# Antibody mutations against a Streptomyces acyl carrier protein

The target is an acyl carrier protein from Streptomyces: MERQELVLIIEKALSEVLERPVSGLTEETALFDELQLTSLAVLGMLMSVEEATGISVDPEGLDIDDLRTLGSFADYVEAAIREEEIHKEEGTS

The starting antibody Fv, numbered sequentially along each chain: VH: EVQLQESGPSLVKPSQTLSLTCSVTGDSGSKRAINWIRKFPGNKLEYMGYINSRGSIYYSPSLKSRISITRDTSKNQHYLQLNSVTSEDTATYYCASGSFRGPGLKYYWGQGTTLTVSS VL: DIVMTQSHKFMSTSVGHRVSITCKASQDVGKYLAWYQQKPGQSPKLLIYWASERATGVPDRFTGSGSGTDFTLTISNVQSEDLADYFCQQEDSYPYTFGGGTKLEIK

The two are predicted to dock like this:
């Protein structure tokens, strides 16, 4: 998955959980300071990202720093995708 | 339940290297972000550095020349090394980590391990 | 480094009263401010993160407020078990520095 595609998936997930359109986001956009994302909305965002990417994200493994910016969350999701691809290769062989 | 436990020497001589271990239990994941914090006599807390779930490492500028943070994901252990210690490094050392649990953030601290630098 | 200042090193109150502990940052940290409680002989415990969000298991008598540079931890209906040191920590920019602490005493 390309980074740009992932960022757009996250942007859409943010619009859904915030119940408003968000646009003009950058990887430096602060999720809680600039977008006022709440801790409750984090679960909704994760579910939306899971639906779009097909990966499983464990909320108990999500660190507070993974949620600082759009870029840090994208890094977290990319790592989860990579981890899941490695497990599928090991499990299918 | 996630538990963190620091271990290491209680006494170190000046100019030696302090080596501490943070053992993580009760967590099914091996890649947990770990922060290192110390508390000085006189009740002052200092943030030392971290290693995140992706393996990225940060060191506080005041310690950057002397500190090393590493981990062994197969043992679920994290390590702190502090070189060339002085009496100013006498403190209680903690490892700490947080995760979202249920509707909010749960943050875990180890019990702390007290180091005295004898000089 | 961002300097975090808790102007009162000691505060005293009585059970059932309300107390407010303040924290000032040397530059704008947005909402990236945490409050910790450390009881005698214990490790720190997170009370508040992102300025106003309670950590899991924290009673609702603990509330955080503020943004930017000025932050307040308010403890309503103070209980005897609230005897502790209280620290703020900014989480905006590394290193994530702490305030000097406020020791709350219960008469």
């Amino acid at each position: 998955m390309e980074r740009q595609e992932l960022v757009l998936i996250i942007e859409k997930a943010l619009s859904e959980v915030l119940e408003r359109p968000v646009s003009g986001l950058t990887e430096e956009t602060a999720l809680f300071d600039e977008l006022q994302l709440t801790s409750l909305a984090v679960l909704g965002m994760l579910m939306s990202v899971e639906e779009a990417t097909g990966i499983s994200v464990d909320p108990e493994g999500l660190d507070i720093d993974d949620l600082r910016t759009l870029g840090s969350f994208a890094d977290y999701v990319e790592a989860a995708i990579r981890e899941e691809e490695i497990h599928k290769e090991e499990g299918t062989s | 339940e996630v538990q963190l436990q620091e271990s290491g020497p209680s006494l170190v001589k000046p100019s030696q290297t302090l080596s501490l271990t943070c053992s993580v239990t009760g967590d099914s994941g091996s890649k947990r972000a770990i922060n290192w914090i110390r508390k000085f006599p006189g009740n002052k807390l200092e943030y030392m550095g971290y290693i995140n779930s992706r393996g990225s490492i940060y060191y506080s500028p005041s310690l950057k020349s002397r500190i090393s943070i590493t981990r062994d994901t197969s043992k679920n252990q994290h390590y702190l090394q502090l070189n060339s210690v002085t009496s100013e490094d006498t403190a209680t050392y903690y490892c700490a980590s947080g995760s979202f649990r249920g509707p909010g953030l749960k943050y875990y601290w180890g019990q702390g391990t007290t180091l005295t630098v004898s000089s | 480094d961002i300097v975090m200042t808790q102007s009162h090193k000691f505060m005293s109150t009585s059970v059932g009263h309300r107390v407010s502990i303040t924290c000032k940052a040397s530059q704008d940290v947005g909402k990236y401010l945490a409050w910790y409680q450390q009881k005698p002989g214990q490790s720190p415990k997170l009370l508040i993160y992102w300025a106003s969000e309670r950590a899991t298991g924290v009673p609702d008598r603990f509330t955080g407020s503020g943004s930017g540079t000025d932050f307040t931890l308010t403890i309503s209906n103070v209980q005897s078990e609230d005897l502790a040191d209280y620290f703020c920590q900014q989480e905006d920019s590394y290193p994530y520095t702490f305030g000097g602490g406020t020791k709350l005493e219960i008469k």

Nothing here is measured in a laboratory: every structure and outcome is a computer prediction.

## Heavy-chain S53->I

What does isoleucine do at this CDR-H2 position?

Result: The variant ranks worse, so the starting design remains the incumbent. The serine only grazes target D66, and with isoleucine the complex cannot be placed reliably. A branched hydrocarbon may be a poor neighbour for that carboxylate.

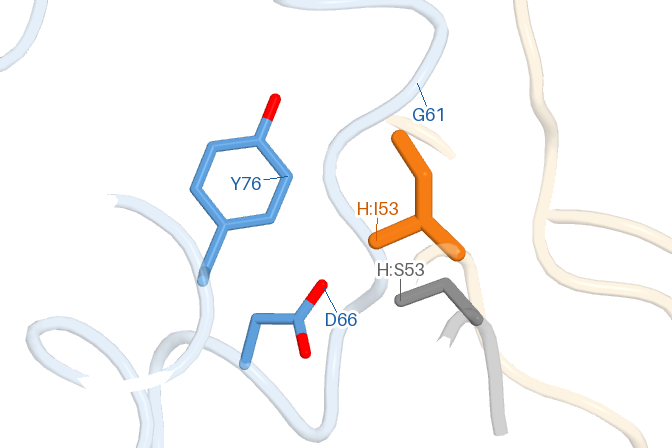
Heavy-chain S53->I near target G61, D66 and Y76, with the old side chain gray, the new one orange and target residues blue. Each close-up shows one of several predicted models, with close polar atoms joined by dashes; some don't hold up in repeat predictions, and the text doesn't count them.

## Heavy-chain S99->R / heavy-chain F100->L / light-chain E91->P

What follows from changing CDR-H3 and CDR-L3 together?

Result: A large predicted loss, and the mutations are dropped. In the incumbent, heavy-chain S99 rests against target E60, heavy-chain F100 against target L62 and L67, and the light-chain E91 backbone hydrogen-bonds to target R68. The variant has no dependable binding geometry, so blame cannot be assigned.

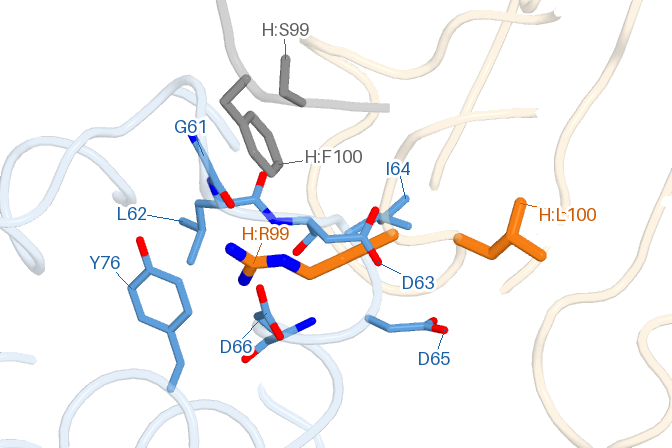
Heavy-chain S99->R / F100->L, laid onto the earlier design's pose, near target residues G61 to D66.

## Heavy-chain S53->K / heavy-chain G98->N / light-chain E91->Q

How do a lysine and two amides fare?

Result: The modelled interface improves, making this the incumbent. Heavy-chain K53, unlike the serine, forms salt bridges with target D63 and D66 and a hydrogen bond to the target G61 backbone. In CDR-H3, glycine only brushes target L62 and D63, whereas N98 lies against target I64 and hydrogen-bonds to its backbone. Light-chain Q91 keeps the backbone bond to target R68, though heavy-chain K31 loses its salt bridge with target E83.

Adding positive charge and removing negative charge plausibly suits this acidic surface, but no mutation can be credited alone.

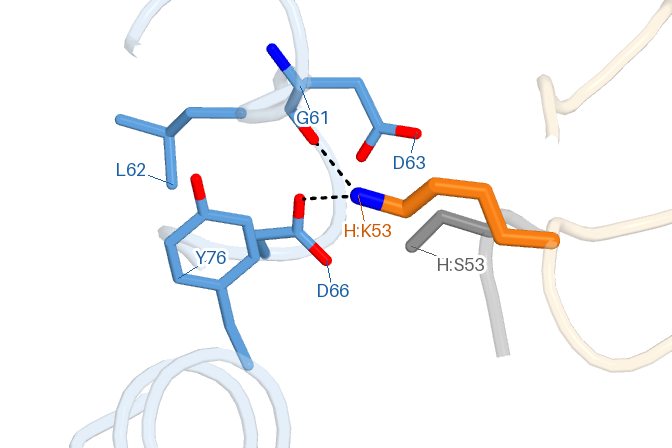
Heavy-chain S53->K with target G61, D63 and D66.

## Light-chain K31->G

What happens when this CDR-L1 side chain is removed?

Result: Predicted binding is stronger, and G31 joins the incumbent. The lysine hardly reaches target D33, while glycine hydrogen-bonds to it through the backbone. Light-chain Y32 also gains contact with target F32, heavy-chain F100 with target V42, and the heavy-chain P103 backbone bonds to target S39. Glycine's flexibility may let the loop settle more snugly.

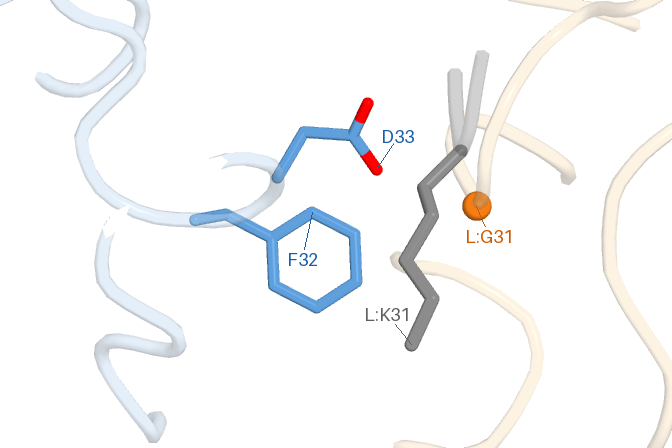
Light-chain K31->G beside target F32 and D33.

## Light-chain Y32->T

Can threonine stand in for this CDR-L1 tyrosine?

Result: The modelled interface deteriorates, and tyrosine stays. It lies against target F32, D33 and R68, whereas threonine just skims D33, apparently too short to span the patch. The light-chain D92 salt bridge with target R68 and the heavy-chain S99 hydrogen bond to target E60 also disappear.

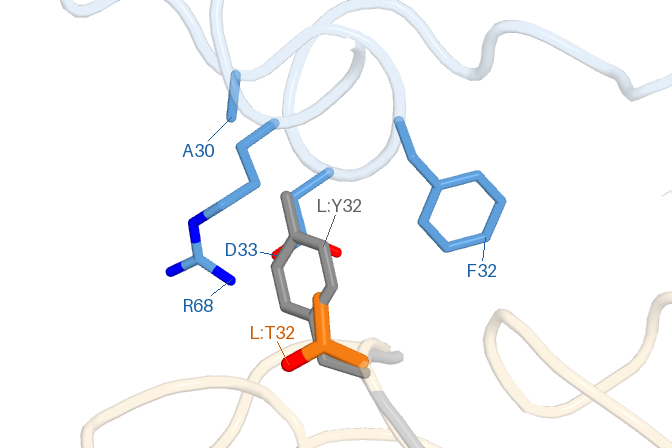
Light-chain Y32->T among target F32, D33 and R68.

## Heavy-chain R54->F / heavy-chain G102->K / light-chain Y32->H

What comes of mutating CDR-H2, CDR-H3 and CDR-L1 at once?

Result: This variant ranks worse and is set aside. Heavy-chain F54 replaces an arginine near the like-charged target R82 and rests on target D75 and A79. Heavy-chain K102 reaches target L43, where glycine has no steady contact. Light-chain H32 hydrogen-bonds to target D33 but gives up the tyrosine's packing. That loss may outweigh the additions, though the effects are not separated.

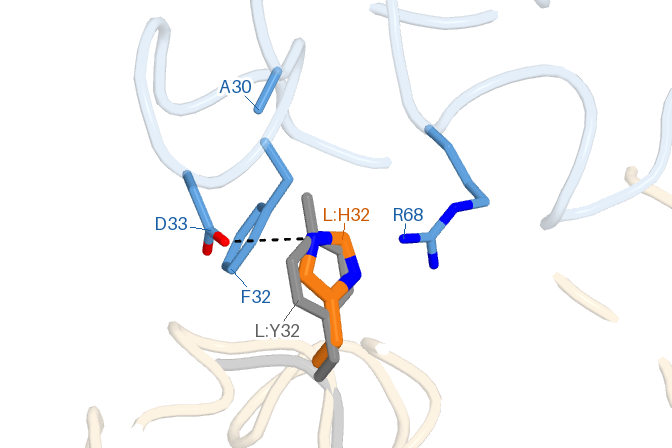
Light-chain Y32->H near target F32, D33 and R68.

## Light-chain G30->L

What does added bulk do here in CDR-L1?

Result: The ranking is essentially unchanged, so the incumbent stands. Leucine leans on target D33, which glycine scarcely meets, and light-chain W50 gains contact with target T38. However, the backbone bonds from light-chain G31 to target D33 and heavy-chain P103 to target S39 vanish. The changes seem to cancel.

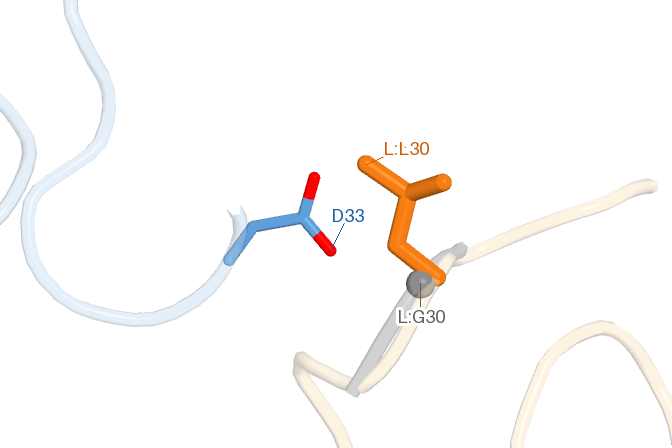
Light-chain G30->L beside target D33.

## Heavy-chain N98->L / heavy-chain R101->K / light-chain S93->D

How does the interface respond to these CDR-H3 and CDR-L3 swaps?

Result: Predicted binding is much weaker, and none is kept. Heavy-chain L98 still touches target I64, but its side chain cannot reproduce asparagine's hydrogen bond to that backbone. Heavy-chain K101 retains the positive charge yet loses arginine's salt bridge with target E60. Light-chain position 93 has no steady contact either way. The lost polar links are the likeliest cause.

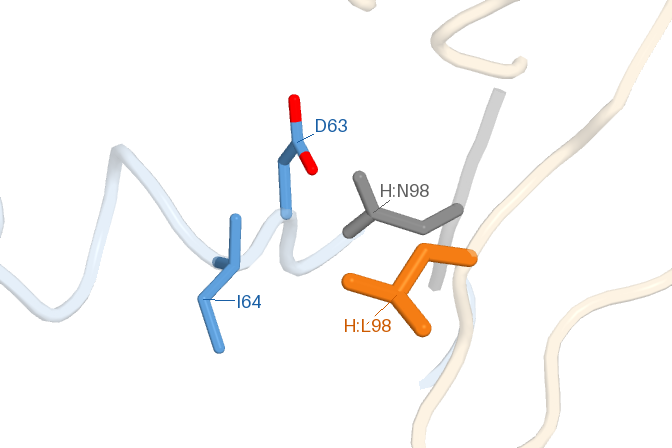
Heavy-chain N98->L with target D63 and I64.

## Light-chain Y32->F

Does the tyrosine's hydroxyl matter?

Result: The modelled interface deteriorates sharply, so Y32 remains. Phenylalanine keeps contact with target D33 but not with target F32 or R68, and the light-chain D92 salt bridge to R68 goes too. The hydroxyl may help seat the ring. The contacts do not explain why this loss exceeds threonine's.

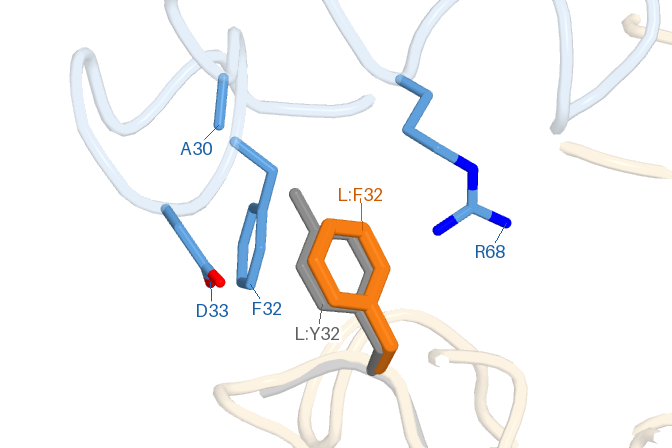
Light-chain Y32->F among target F32, D33 and R68.

## Heavy-chain F100->L / light-chain Y49->G / light-chain Q91->W

What if two aromatic side chains go and another arrives?

Result: The variant ranks far worse and is discarded; its placement on the target is uncertain. In the incumbent, heavy-chain F100 sits against target V42, L62 and L67, light-chain framework residue Y49 covers target I64, and the light-chain Q91 backbone bonds to target R68. Smaller residues may leave hydrophobic surface uncovered, or tryptophan may crowd CDR-L3.

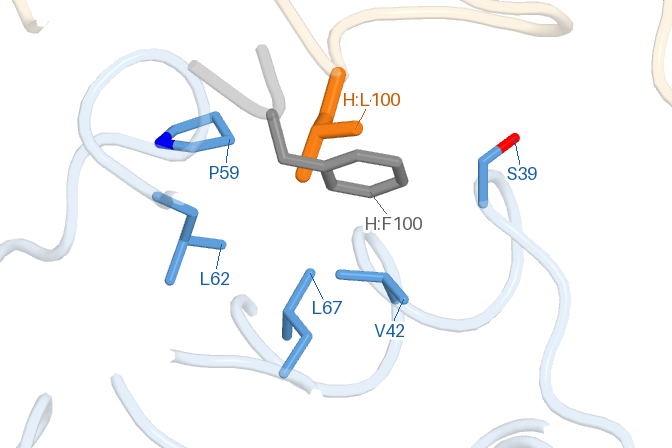
Heavy-chain F100->L with target V42, L62 and L67.

## Heavy-chain N98->P / light-chain D92->Y

What do proline in CDR-H3 and tyrosine in CDR-L3 bring?

Result: A large predicted loss leaves the incumbent in place. Heavy-chain P98 still touches target D63 and makes a backbone bond with target G61, but the hydrogen bond to target I64 is gone. Light-chain Y92 loses aspartate's salt bridge and backbone bond to target R68. Heavy-chain K53 also parts from target D63 and D66, suggesting wider disruption of the polar network.

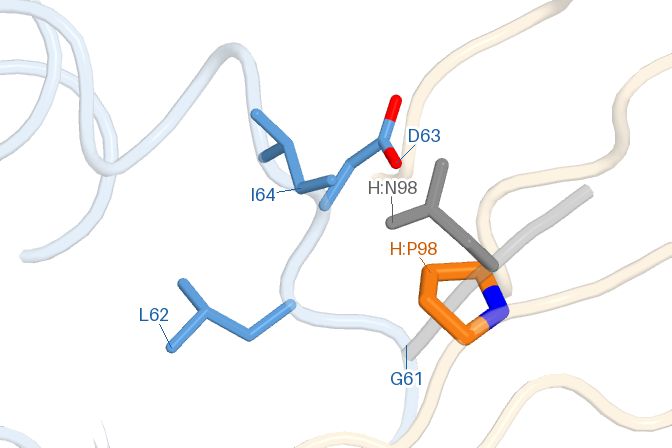
Heavy-chain N98->P near target G61, D63 and I64.

## Heavy-chain A33->K / heavy-chain S99->G

What is the effect of a longer side chain in CDR-H1 and none at this CDR-H3 position?

Result: The pair brings a predicted gain and enters the incumbent. Alanine only grazes target D63, whereas heavy-chain K33 forms salt bridges with target D63 and D65; heavy-chain K53 loses its own bridge to D63. Heavy-chain G99 gives up serine's hydrogen bond to target E60, while the backbone bond of heavy-chain F100 moves from target L62 to P59. Charge pairing and loop flexibility may both contribute.

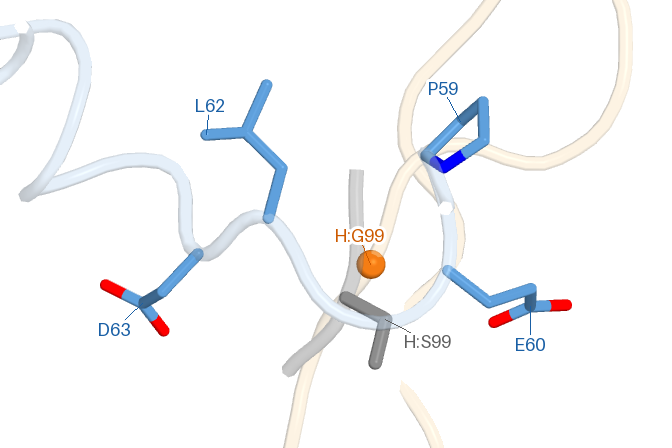
Heavy-chain S99->G near target P59, E60 and L62.

## Heavy-chain S28->Q / light-chain Y96->P

How do glutamine in CDR-H1 and proline in CDR-L3 fare?

Result: Predicted binding is far weaker, and neither is retained. Heavy-chain S28 only brushes target D58, and glutamine finds no steady partner. Light-chain Y96 lies against target D65 and hydrogen-bonds to it; proline does neither, probably the greater cost. Heavy-chain N98 also loses its hydrogen bonds to target D63 and I64.

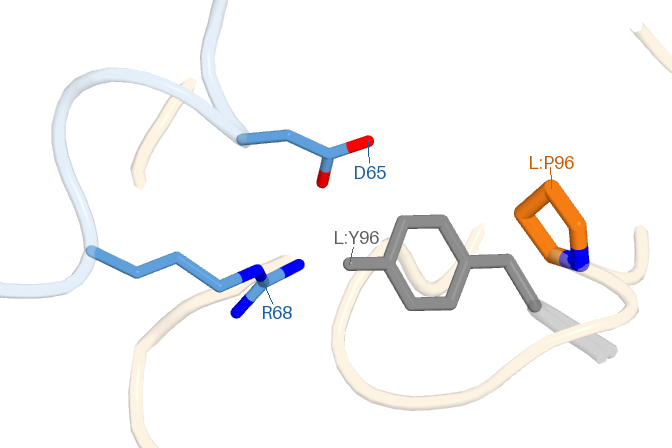
Light-chain Y96->P near target D65 and R68.

## Heavy-chain R32->E / heavy-chain R101->N / light-chain Y32->R

What happens when charge is redistributed across CDR-H1, CDR-H3 and CDR-L1?

Result: The variant ranks far worse, with no trustworthy model of the complex, and is dropped. Both heavy-chain arginines form salt bridges with target E60 in the incumbent. Glutamate would be expected to repel that residue, and asparagine has no charge to offer it. Light-chain R32 also replaces the ring lying against target F32, D33 and R68.

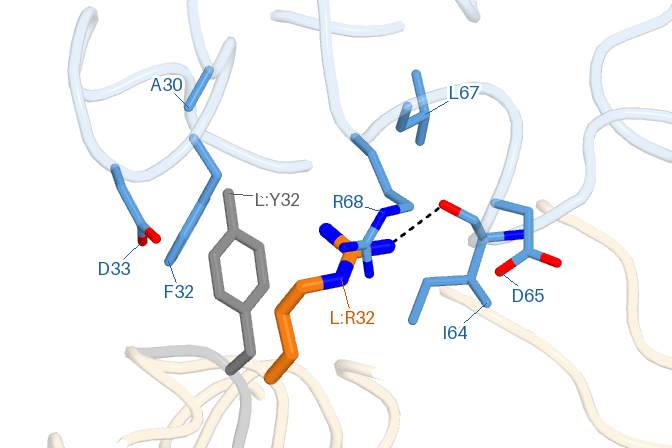
Light-chain Y32->R with target F32, D33 and R68.

## Light-chain G31->A / light-chain E53->D

What do an added methyl in CDR-L1 and a shorter acid in CDR-L2 change?

Result: The modelled interface deteriorates greatly, so the incumbent holds. Light-chain A31 touches target F32 but loses glycine's backbone bond to target D33. Light-chain D53 hydrogen-bonds to target S39, just as glutamate does. This points tentatively to position 31, though the contacts hardly account for so large a loss.

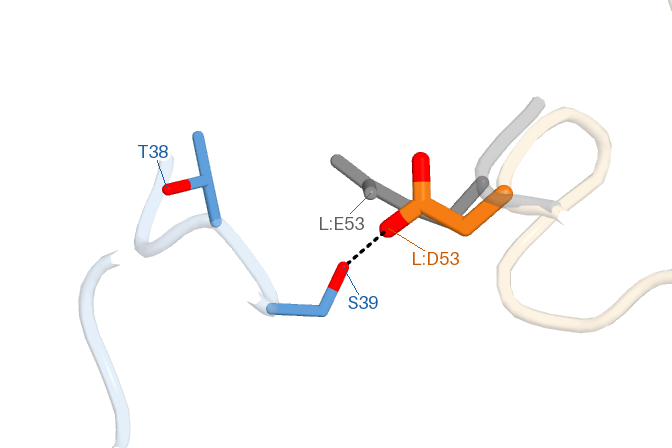
Light-chain E53->D beside target T38 and S39.

## The resulting design and what the target asks for

The best design ranks far better than the start and has a confidently predicted interface. It carries heavy-chain A33->K / S53->K / G98->N / S99->G and light-chain K31->G / E91->Q.

Its sequence: VH: EVQLQESGPSLVKPSQTLSLTCSVTGDSGSKRKINWIRKFPGNKLEYMGYINKRGSIYYSPSLKSRISITRDTSKNQHYLQLNSVTSEDTATYYCASNGFRGPGLKYYWGQGTTLTVSS VL: DIVMTQSHKFMSTSVGHRVSITCKASQDVGGYLAWYQQKPGQSPKLLIYWASERATGVPDRFTGSGSGTDFTLTISNVQSEDLADYFCQQQDSYPYTFGGGTKLEIK

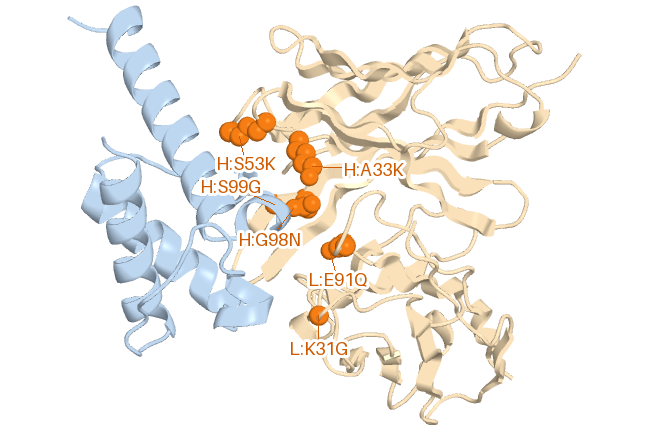
The whole final complex, with the target pale blue, the binder pale orange and side chains that differ from the start as orange spheres.

The predictions favor positive and hydrogen-bonding groups along the target's acidic stretch. Heavy-chain R32 and R101 pair with target E60, heavy-chain K33 with target D63 and D65, and heavy-chain R54 with target D66. Heavy-chain N98 bonds to target D63 and the I64 backbone, and light-chain Y94 and Y96 to target D65. Target R68 calls for the opposite charge, supplied by light-chain D92.

Aromatic residues cover the hydrophobic surface: heavy-chain F100 meets target V42, P59, L62 and L67, light-chain Y49 and W50 meet target I64, and light-chain Y32 spans target F32, D33 and R68. Glycine is favored at light-chain 31, where the backbone bonds to target D33.

The predictions argue against replacing light-chain Y32, even with phenylalanine, and against isoleucine at heavy-chain 53. Less certainly, because these mutations come in groups, they disfavor shrinking heavy-chain F100, removing the arginines at target E60, and placing proline or hydrophobic residues where polar side chains bond to the target.